A binder for this site on guanylate kinase has to suit two kinds of chemistry at once. Aromatic and aliphatic side chains offer surface to bury, but they lie among charged and polar groups that are costly to take out of water without a partner.

Target sequence: MSSAASLRPIVISGPSGTGKSTLLKRLFDEYPDTFGFSVSHTTRKPRPGEEDGKAYHFVSRDAFKELIDQNGFVEHAEFSKNLYGTSVKAIQDVAGQGRRCVLDIDSQGVKLIKANHAHLKPIYVFLSPPSLASLRTRLSGRGTESEDSLRSRLEASKGEIEYARTGAYDTVIVNDDLDKAYQKLKAVAVEDRLEADSKVPPMDEDPAELAANA

Starting minibinder, 69 residues: MKYTEKEKQYLRFSLIIKLSRAYLQYKQQGKPDEFPIMLQEQYGGISIEEIEEAKDIDDIVDKILDKIL

Predicted starting complex, target first:
């Protein structure tokens, strides 16, 4: 597909600790003119030096809610009376500039985009750890987190992996080797090579796998 | 290599959504006071006092990102 097809936004999901930021930074550095980011909306007042249309689209609360009612946001959230959102139009504006929009969205957001914004035709990419055991090791290596906090993060990560195992993503990239994972990300994001081979992420807590290893 | 201003904004918004959802979950469980503790444990670089004194989520996110970036 030509340049119009290459303007499909990329939705990246994956648990924390999978190297997503490292891979994306490498991609953005190698291709500084290929990708773009949507300018989000907010109802907070601009800080000194913030320019409307660059830091955020600064809008009134009423205008923000009107866009919600018009199904104009792919995601929105509220914290302490301020609203924040990624609009459909802001994503499309990135494509209008000749750049591919990149979005970091979890499984709940992916479900909503599929239900409400399928017209955006995103490329859904899941970045997976090589195992839950390896993810557990990476997260616990900091030594500063309580057991309850680590358990909660691991359960959230398991949920993300379980959703990816349903076939929800166009591409699953398992990051057990940073260079190999990067080449796979580059193939999807730059070369438009959507693998028909949609591997599911590994699940080392599968009872059948545990029984076989006993 | 340093993140561009647009890349920092991308990271900021992603974290804003994640933390706003986490805060809502703590509120719904009747545990809003545990949100600052979770932030300090998970991210570091920000004190409970700084979280409680923040005027918006951007203040919190900026301090977290200063440690990462």
């Amino acid at each position: 597909m030509s340049s119009a097809a290459s303007l499909r936004p990329i939705v990246i999901s994956g648990p924390s600790g999978t190297g997503k930021s490292t891979l994306l930074k490498r991609l953005f550095d190698e291709y500084p003119d290929t990708f773009g980011f949507s300018v989000s909306h907010t109802t907070r007042k601009p800080r000194p030096g913030e320019e409307d249309g660059k830091a955020y689209h600064f809008v009134s609360r009423d205008a923000f809610k009107e866009l919600i009612d018009q199904n104009g946001f792919v995601e929105h959230a509220e914290f302490s009376k301020n609203l924040y959102g990624t609009s459909v139009k802001a994503i499309q504006d990135v494509a209008g500039q000749g750049r591919r929009c990149v979005l970091d969205i979890d499984s709940q957001g992916v479900k909503l985009i599929k239900a409400n914004h399928a017209h955006l035709k995103p490329i859904y990419v899941f970045l997976s750890p090589p195992s839950l055991a390896s993810l557990r090791t990476r997260l616990s290596g900091r030594g500063t987190e309580s057991e309850d906090s680590l358990r909660s993060r691991l359960e959230a990560s398991k949920g993300e992996i379980e959703y990816a195992r349903t076939g929800a993503y166009d591409t699953v990239i398992v990051n057990d080797d940073l260079d190999k994972a990067y080449q796979k990300l580059k193939a999807v994001a730059v070369e438009d090579r959507l693998e028909a081979d949609s591997k599911v992420p590994p699940m080392d807590e599968d009872p059948a796998e545990l029984a076989a290893n006993a | 290599m340093k993140y561009t201003e647009k890349e920092k904004q991308y990271l900021r918004f992603s974290l804003i959504i994640k933390l706003s959802r986490a805060y809502l979950q703590y509120k719904q469980q009747g545990k809003p006071d545990e949100f600052p503790i979770m932030l300090q444990e998970q991210y570091g670089g920000i004190s409970i006092e700084e979280i409680e004194e923040a005027k918006d989520i951007d203040d919190i996110v900026d301090k977290i990102l200063d440690k990462i970036l």

All structures and outcomes here are computed from models of the interface, not measured. Each mutant is compared with the reference, the best design up to that point.

## Mutant 1: I17M

What does I17M, in the binder's first helix, do to binding?

Prediction: It is predicted to strengthen binding. Isoleucine rests against target H76 and A77, and methionine keeps both while also reaching E75 and Y84. Its longer, unbranched chain probably follows the surface of these strands more closely. M17 joins the reference.

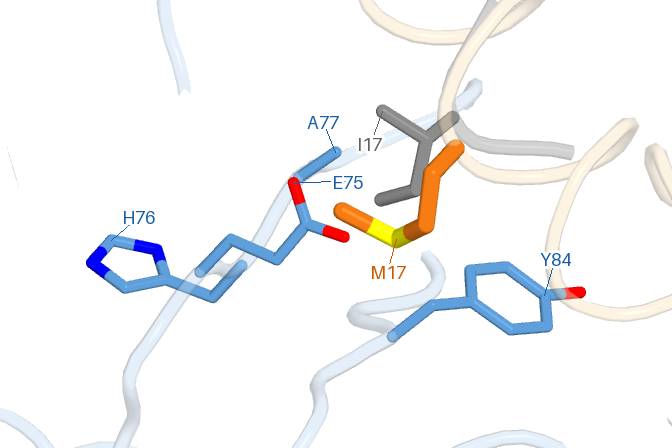
I17M with target E75, H76, A77 and Y84, showing the old side chain in gray, the new one in orange and target residues in blue. These views use one predicted model apiece and draw its polar contacts as dashes; the text counts only contacts that most of the models share.

## Mutant 2: R12K

Does R12K, which keeps a positive charge in helix 1, make a difference?

Prediction: The mutant comes out ahead. Either side chain sits near the like charges of target R44 and R47, so the contacts do not explain the gain, although lysine's smaller charged group may be easier to accommodate. K12 is carried forward.

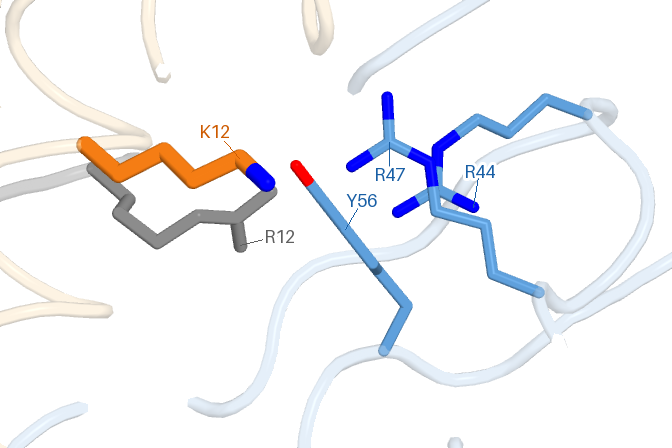
R12K beside target R44, R47 and Y56.

## Mutant 3: Y10F

What happens when Y10F removes a hydroxyl from helix 1?

Prediction: Binding is predicted to strengthen. In the reference, tyrosine lies against target F37, V102, L103 and D104. Phenylalanine retains these and adds L24 and F28. This largely nonpolar pocket probably prefers a ring with no polar group to bury. The reference now carries M17, K12 and F10.

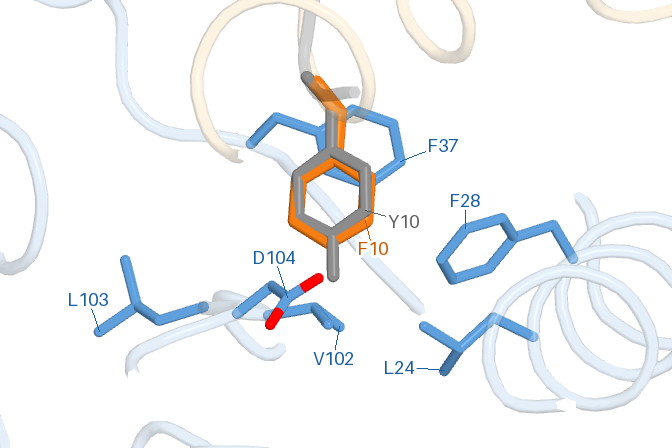
Y10F among target L24, F28, F37, V102, L103 and D104.

## Mutant 4: D62L

How does the binder fare with D62L in helix 4?

Prediction: It falls behind. Aspartate forms a salt bridge with target R47, whereas leucine finds no lasting contact, and binder D58 stops packing against target Y84. A new bridge from binder K18 to target D104 apparently cannot compensate. D62 stays.

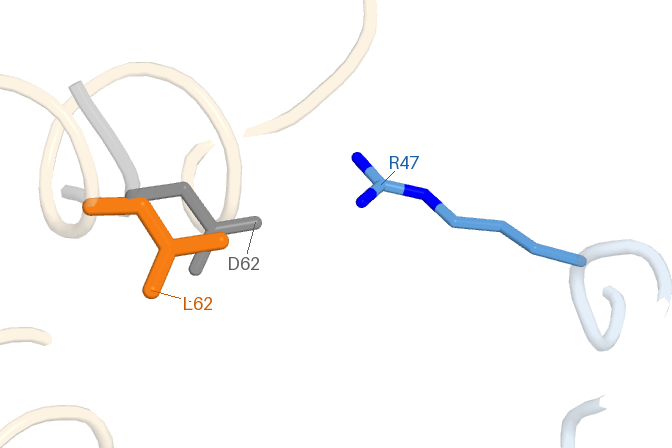
D62L with target R47.

## Mutant 5: K12D

What follows from reversing a charge in helix 1 with K12D?

Prediction: The change is predicted to weaken binding. It removes the positive charge near target R44 and R47, and binder K18 gains a salt bridge to target D104, but the aspartate itself makes no steady target contact. These contacts leave the loss unexplained. Since lysine outranks both arginine and aspartate, charge alone is a poor guide here. K12 is retained.

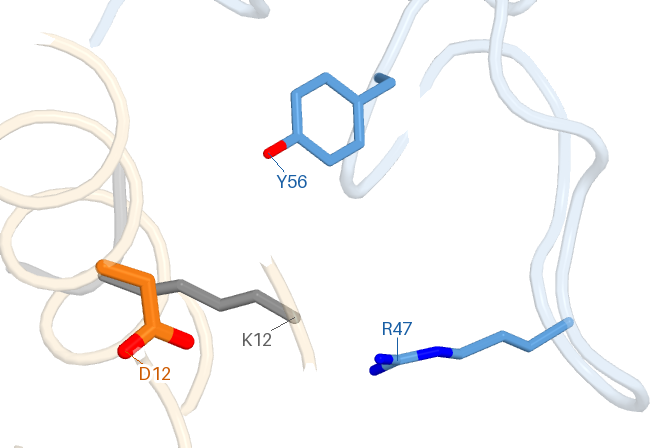
K12D with target R47 and Y56.

## Mutant 6: I16F

What is the effect of placing an aromatic ring in helix 1 with I16F?

Prediction: This mutant comes out far behind. Phenylalanine touches target Y84 as isoleucine does, but binder F13 and M17 both lose that residue, and binder Q9 loses its packing against target A55. The larger ring seems to disturb its neighbours' fit. The reference keeps I16.

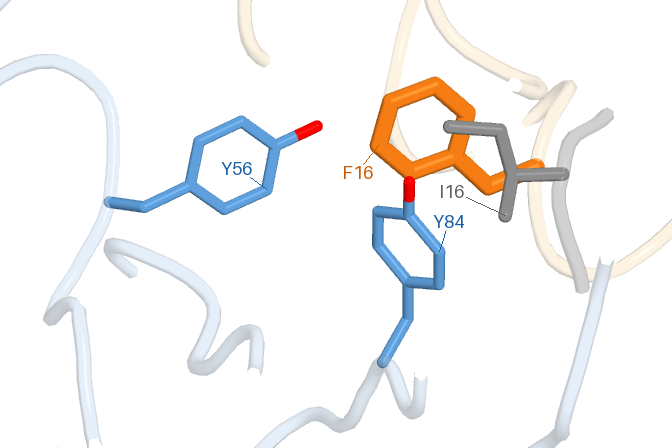
I16F beside target Y56 and Y84.

## Mutant 7: D59S

Does D59S, in helix 4, alter binding?

Prediction: Predicted binding is about the same. The salt bridge to target R47 becomes a hydrogen bond to the same residue. A neutral polar partner may suffice because binder D56 and D62 also supply negative charge to this arginine. The change is not adopted.

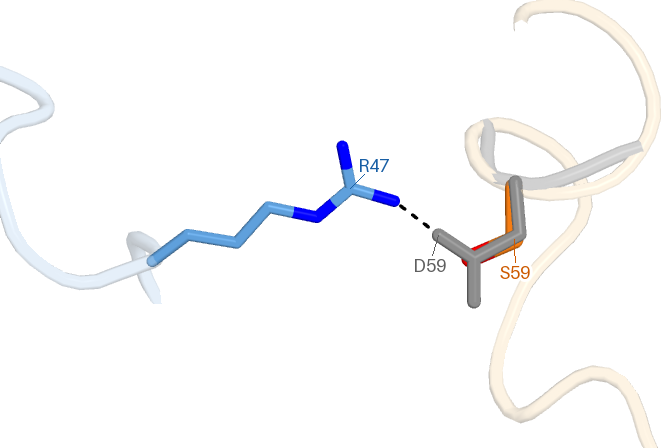
D59S with target R47.

## Mutant 8: E41Q

What does swapping an acid for an amide, E41Q, do in helix 2?

Prediction: The mutant finishes level with the reference. Glutamate lies against target E145 and hydrogen-bonds to S146 and S149, while glutamine only grazes them. Those bonds may be worth little in competition with water, or removing a charge beside E145 may offset their loss. E41 remains.

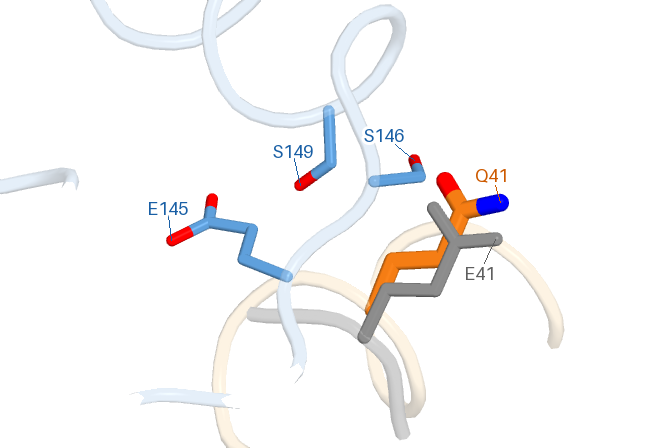
E41Q near target E145, S146 and S149.

## Mutant 9: S20T

How does adding a methyl group to helix 1, through S20T, play out?

Prediction: It is predicted to weaken binding. Serine scarcely reaches target A77, E78 and F79, whereas threonine sits against them, and binder K18 gains a salt bridge to target D104. However, binder Q9 loses both its packing against target A55 and its hydrogen bond to that residue's backbone. The extra bulk may shift the helix, trading a distant contact for a local one. S20 stays.

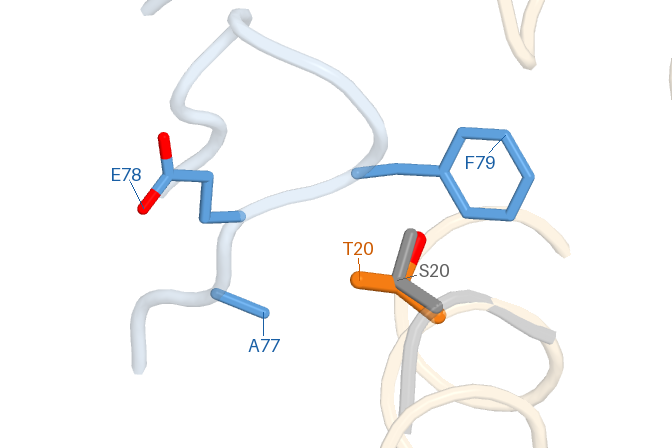
S20T with target A77, E78 and F79.

## Mutant 10: I16Y

Where does I16Y, in helix 1, leave the design?

Prediction: It ends up far behind the reference. Tyrosine keeps isoleucine's contact with target Y84, adds Y56 and S40, and hydrogen-bonds to S40. Meanwhile binder F13 gives up target Y84 and G85 while picking up V39, and binder Q9 no longer packs against target A55. As with phenylalanine, a ring here appears to unsettle the surrounding side chains. I16 is kept.

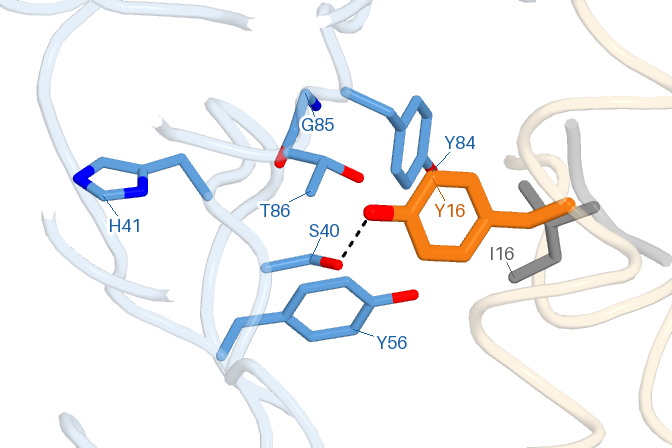
I16Y among target S40, H41, Y56, Y84, G85 and T86.

## Mutant 11: T4D

Does T4D, in the binder's opening loop, affect binding?

Prediction: The computed result is essentially unchanged. Threonine and aspartate both merely brush target K25. No salt bridge forms, which probably explains why the added charge brings no benefit. The reference retains T4.

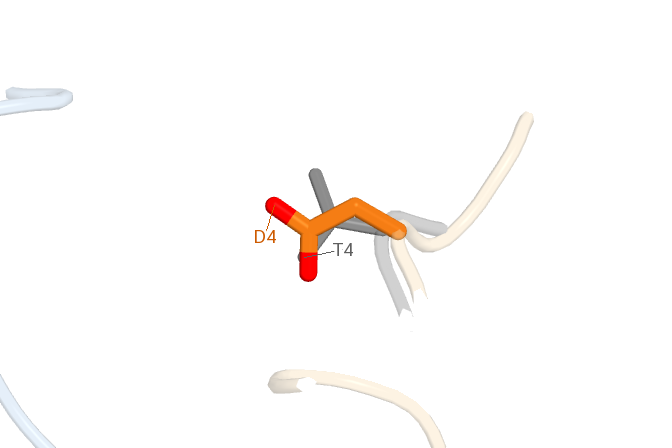
T4D, with no target residue close enough to be drawn.

## Mutant 12: I57M

What comes of I57M in helix 4?

Prediction: The two designs roughly tie. Both side chains cover target F79 and Y84. Methionine adds a backbone hydrogen bond with Y84, but binder F35 loses touch with target F79, so gain and loss may cancel. I57 stays in place.

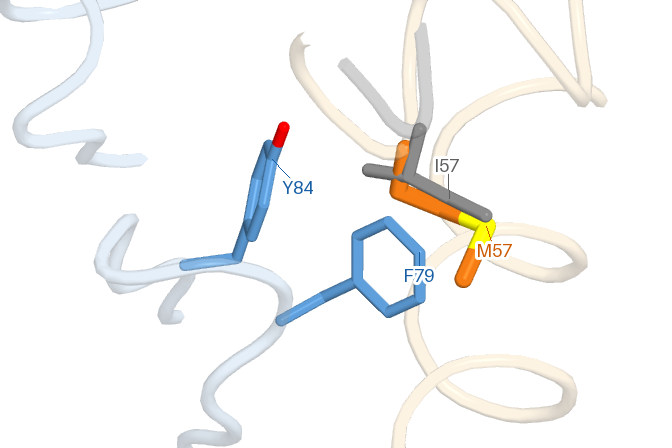
I57M beside target F79 and Y84.

## Mutant 13: Y23F

How does binding respond when Y23F takes a hydroxyl off helix 1?

Prediction: It is predicted to hold steady. Either ring rests on target F79, and binder S20 also settles against that residue in the mutant. The ring seems to provide the contact, with the hydroxyl mattering little. Y23 remains.

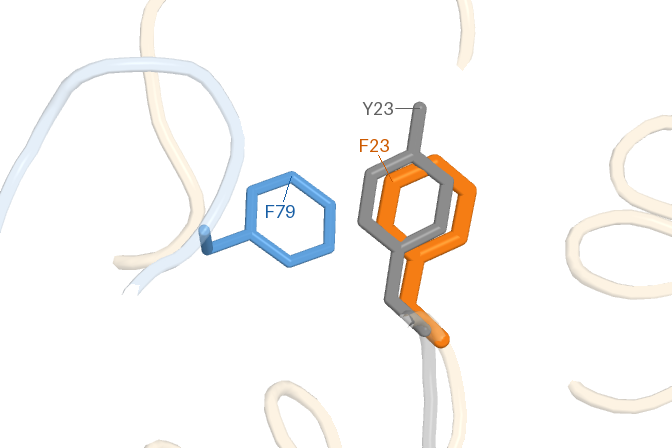
Y23F with target F79.

## Mutant 14: K6R

What does K6R do near the start of helix 1?

Prediction: The mutant comes out neither ahead nor behind. Lysine and arginine each lie against target F37, and either long, positively charged side chain can plausibly serve beside that ring. The change is not carried forward.

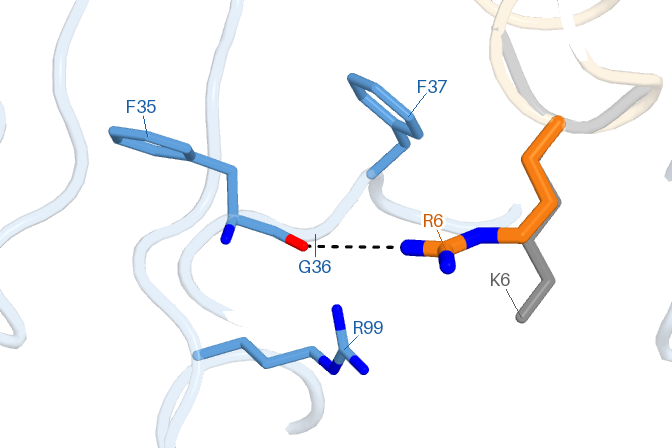
K6R near target F35, G36, F37 and R99.

## Mutant 15: M17H

What happens when M17H puts a polar ring in helix 1?

Prediction: Binding is expected to weaken. Histidine hydrogen-bonds to target S40 and T86 and touches E75, Y84 and G85, but gives up methionine's contacts with H76 and A77. Binder F13 loses target Y84 and G85, and binder Q9 loses its packing against target A55, though both find other partners. The new polar bonds apparently do not repay the lost packing, and flexible methionine seems to fit better than either a rigid ring or branched isoleucine. M17 is kept.

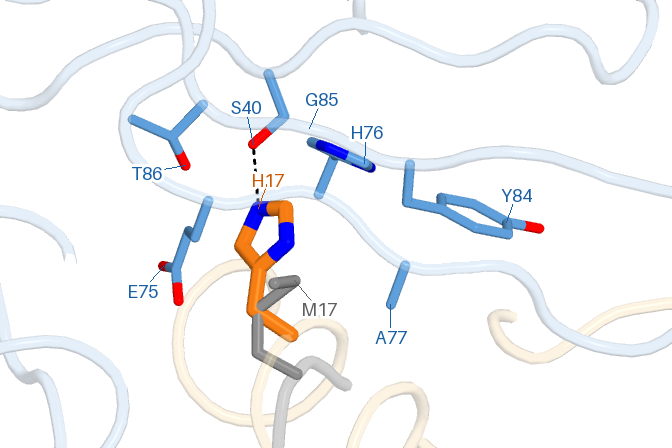
M17H among target S40, E75, H76, A77, Y84, G85 and T86.

## What this target wants

The best design overall combines I17M, R12K and Y10F, and comes out far ahead of the start in the prediction, with a confidently modelled interface.

Final sequence: MKYTEKEKQFLKFSLIMKLSRAYLQYKQQGKPDEFPIMLQEQYGGISIEEIEEAKDIDDIVDKILDKIL

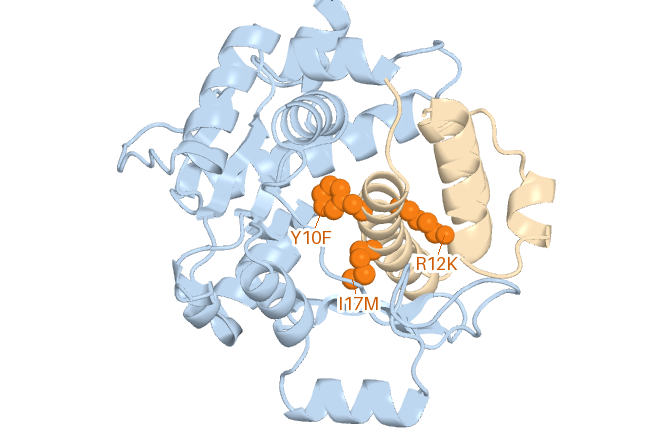
The final complex, with the target in pale blue, the binder in pale orange and the side chains that differ from the start as orange spheres.

The predictions favor a closely fitted nonpolar face on binder helix 1. Phenylalanine suits position 10, in the pocket lined by target L24, F28, F37 and V102. Around target Y84, the preferred set is binder F13, a compact aliphatic I16 and a flexible M17. Target F79 is more tolerant, accepting tyrosine or phenylalanine at binder position 23 and isoleucine or methionine at 57.

Charged contacts flank this core. Binder R21 pairs with target E75 and D106, while binder D56, D58, D59 and D62 meet target R44 and R47. Aspartate is favored over leucine at 62, but serine serves about equally at 59. Lysine is the best residue tried at binder position 12 despite the nearby arginines, and the changes at 4, 6 and 41 make little difference.

The predictions argue against aromatic rings at binder position 16 above all, and also against histidine at 17 and threonine at 20. Each keeps or adds contacts of its own while other binder residues lose theirs, so the favored side chain is one that fits without costing the rest of the helix its packing.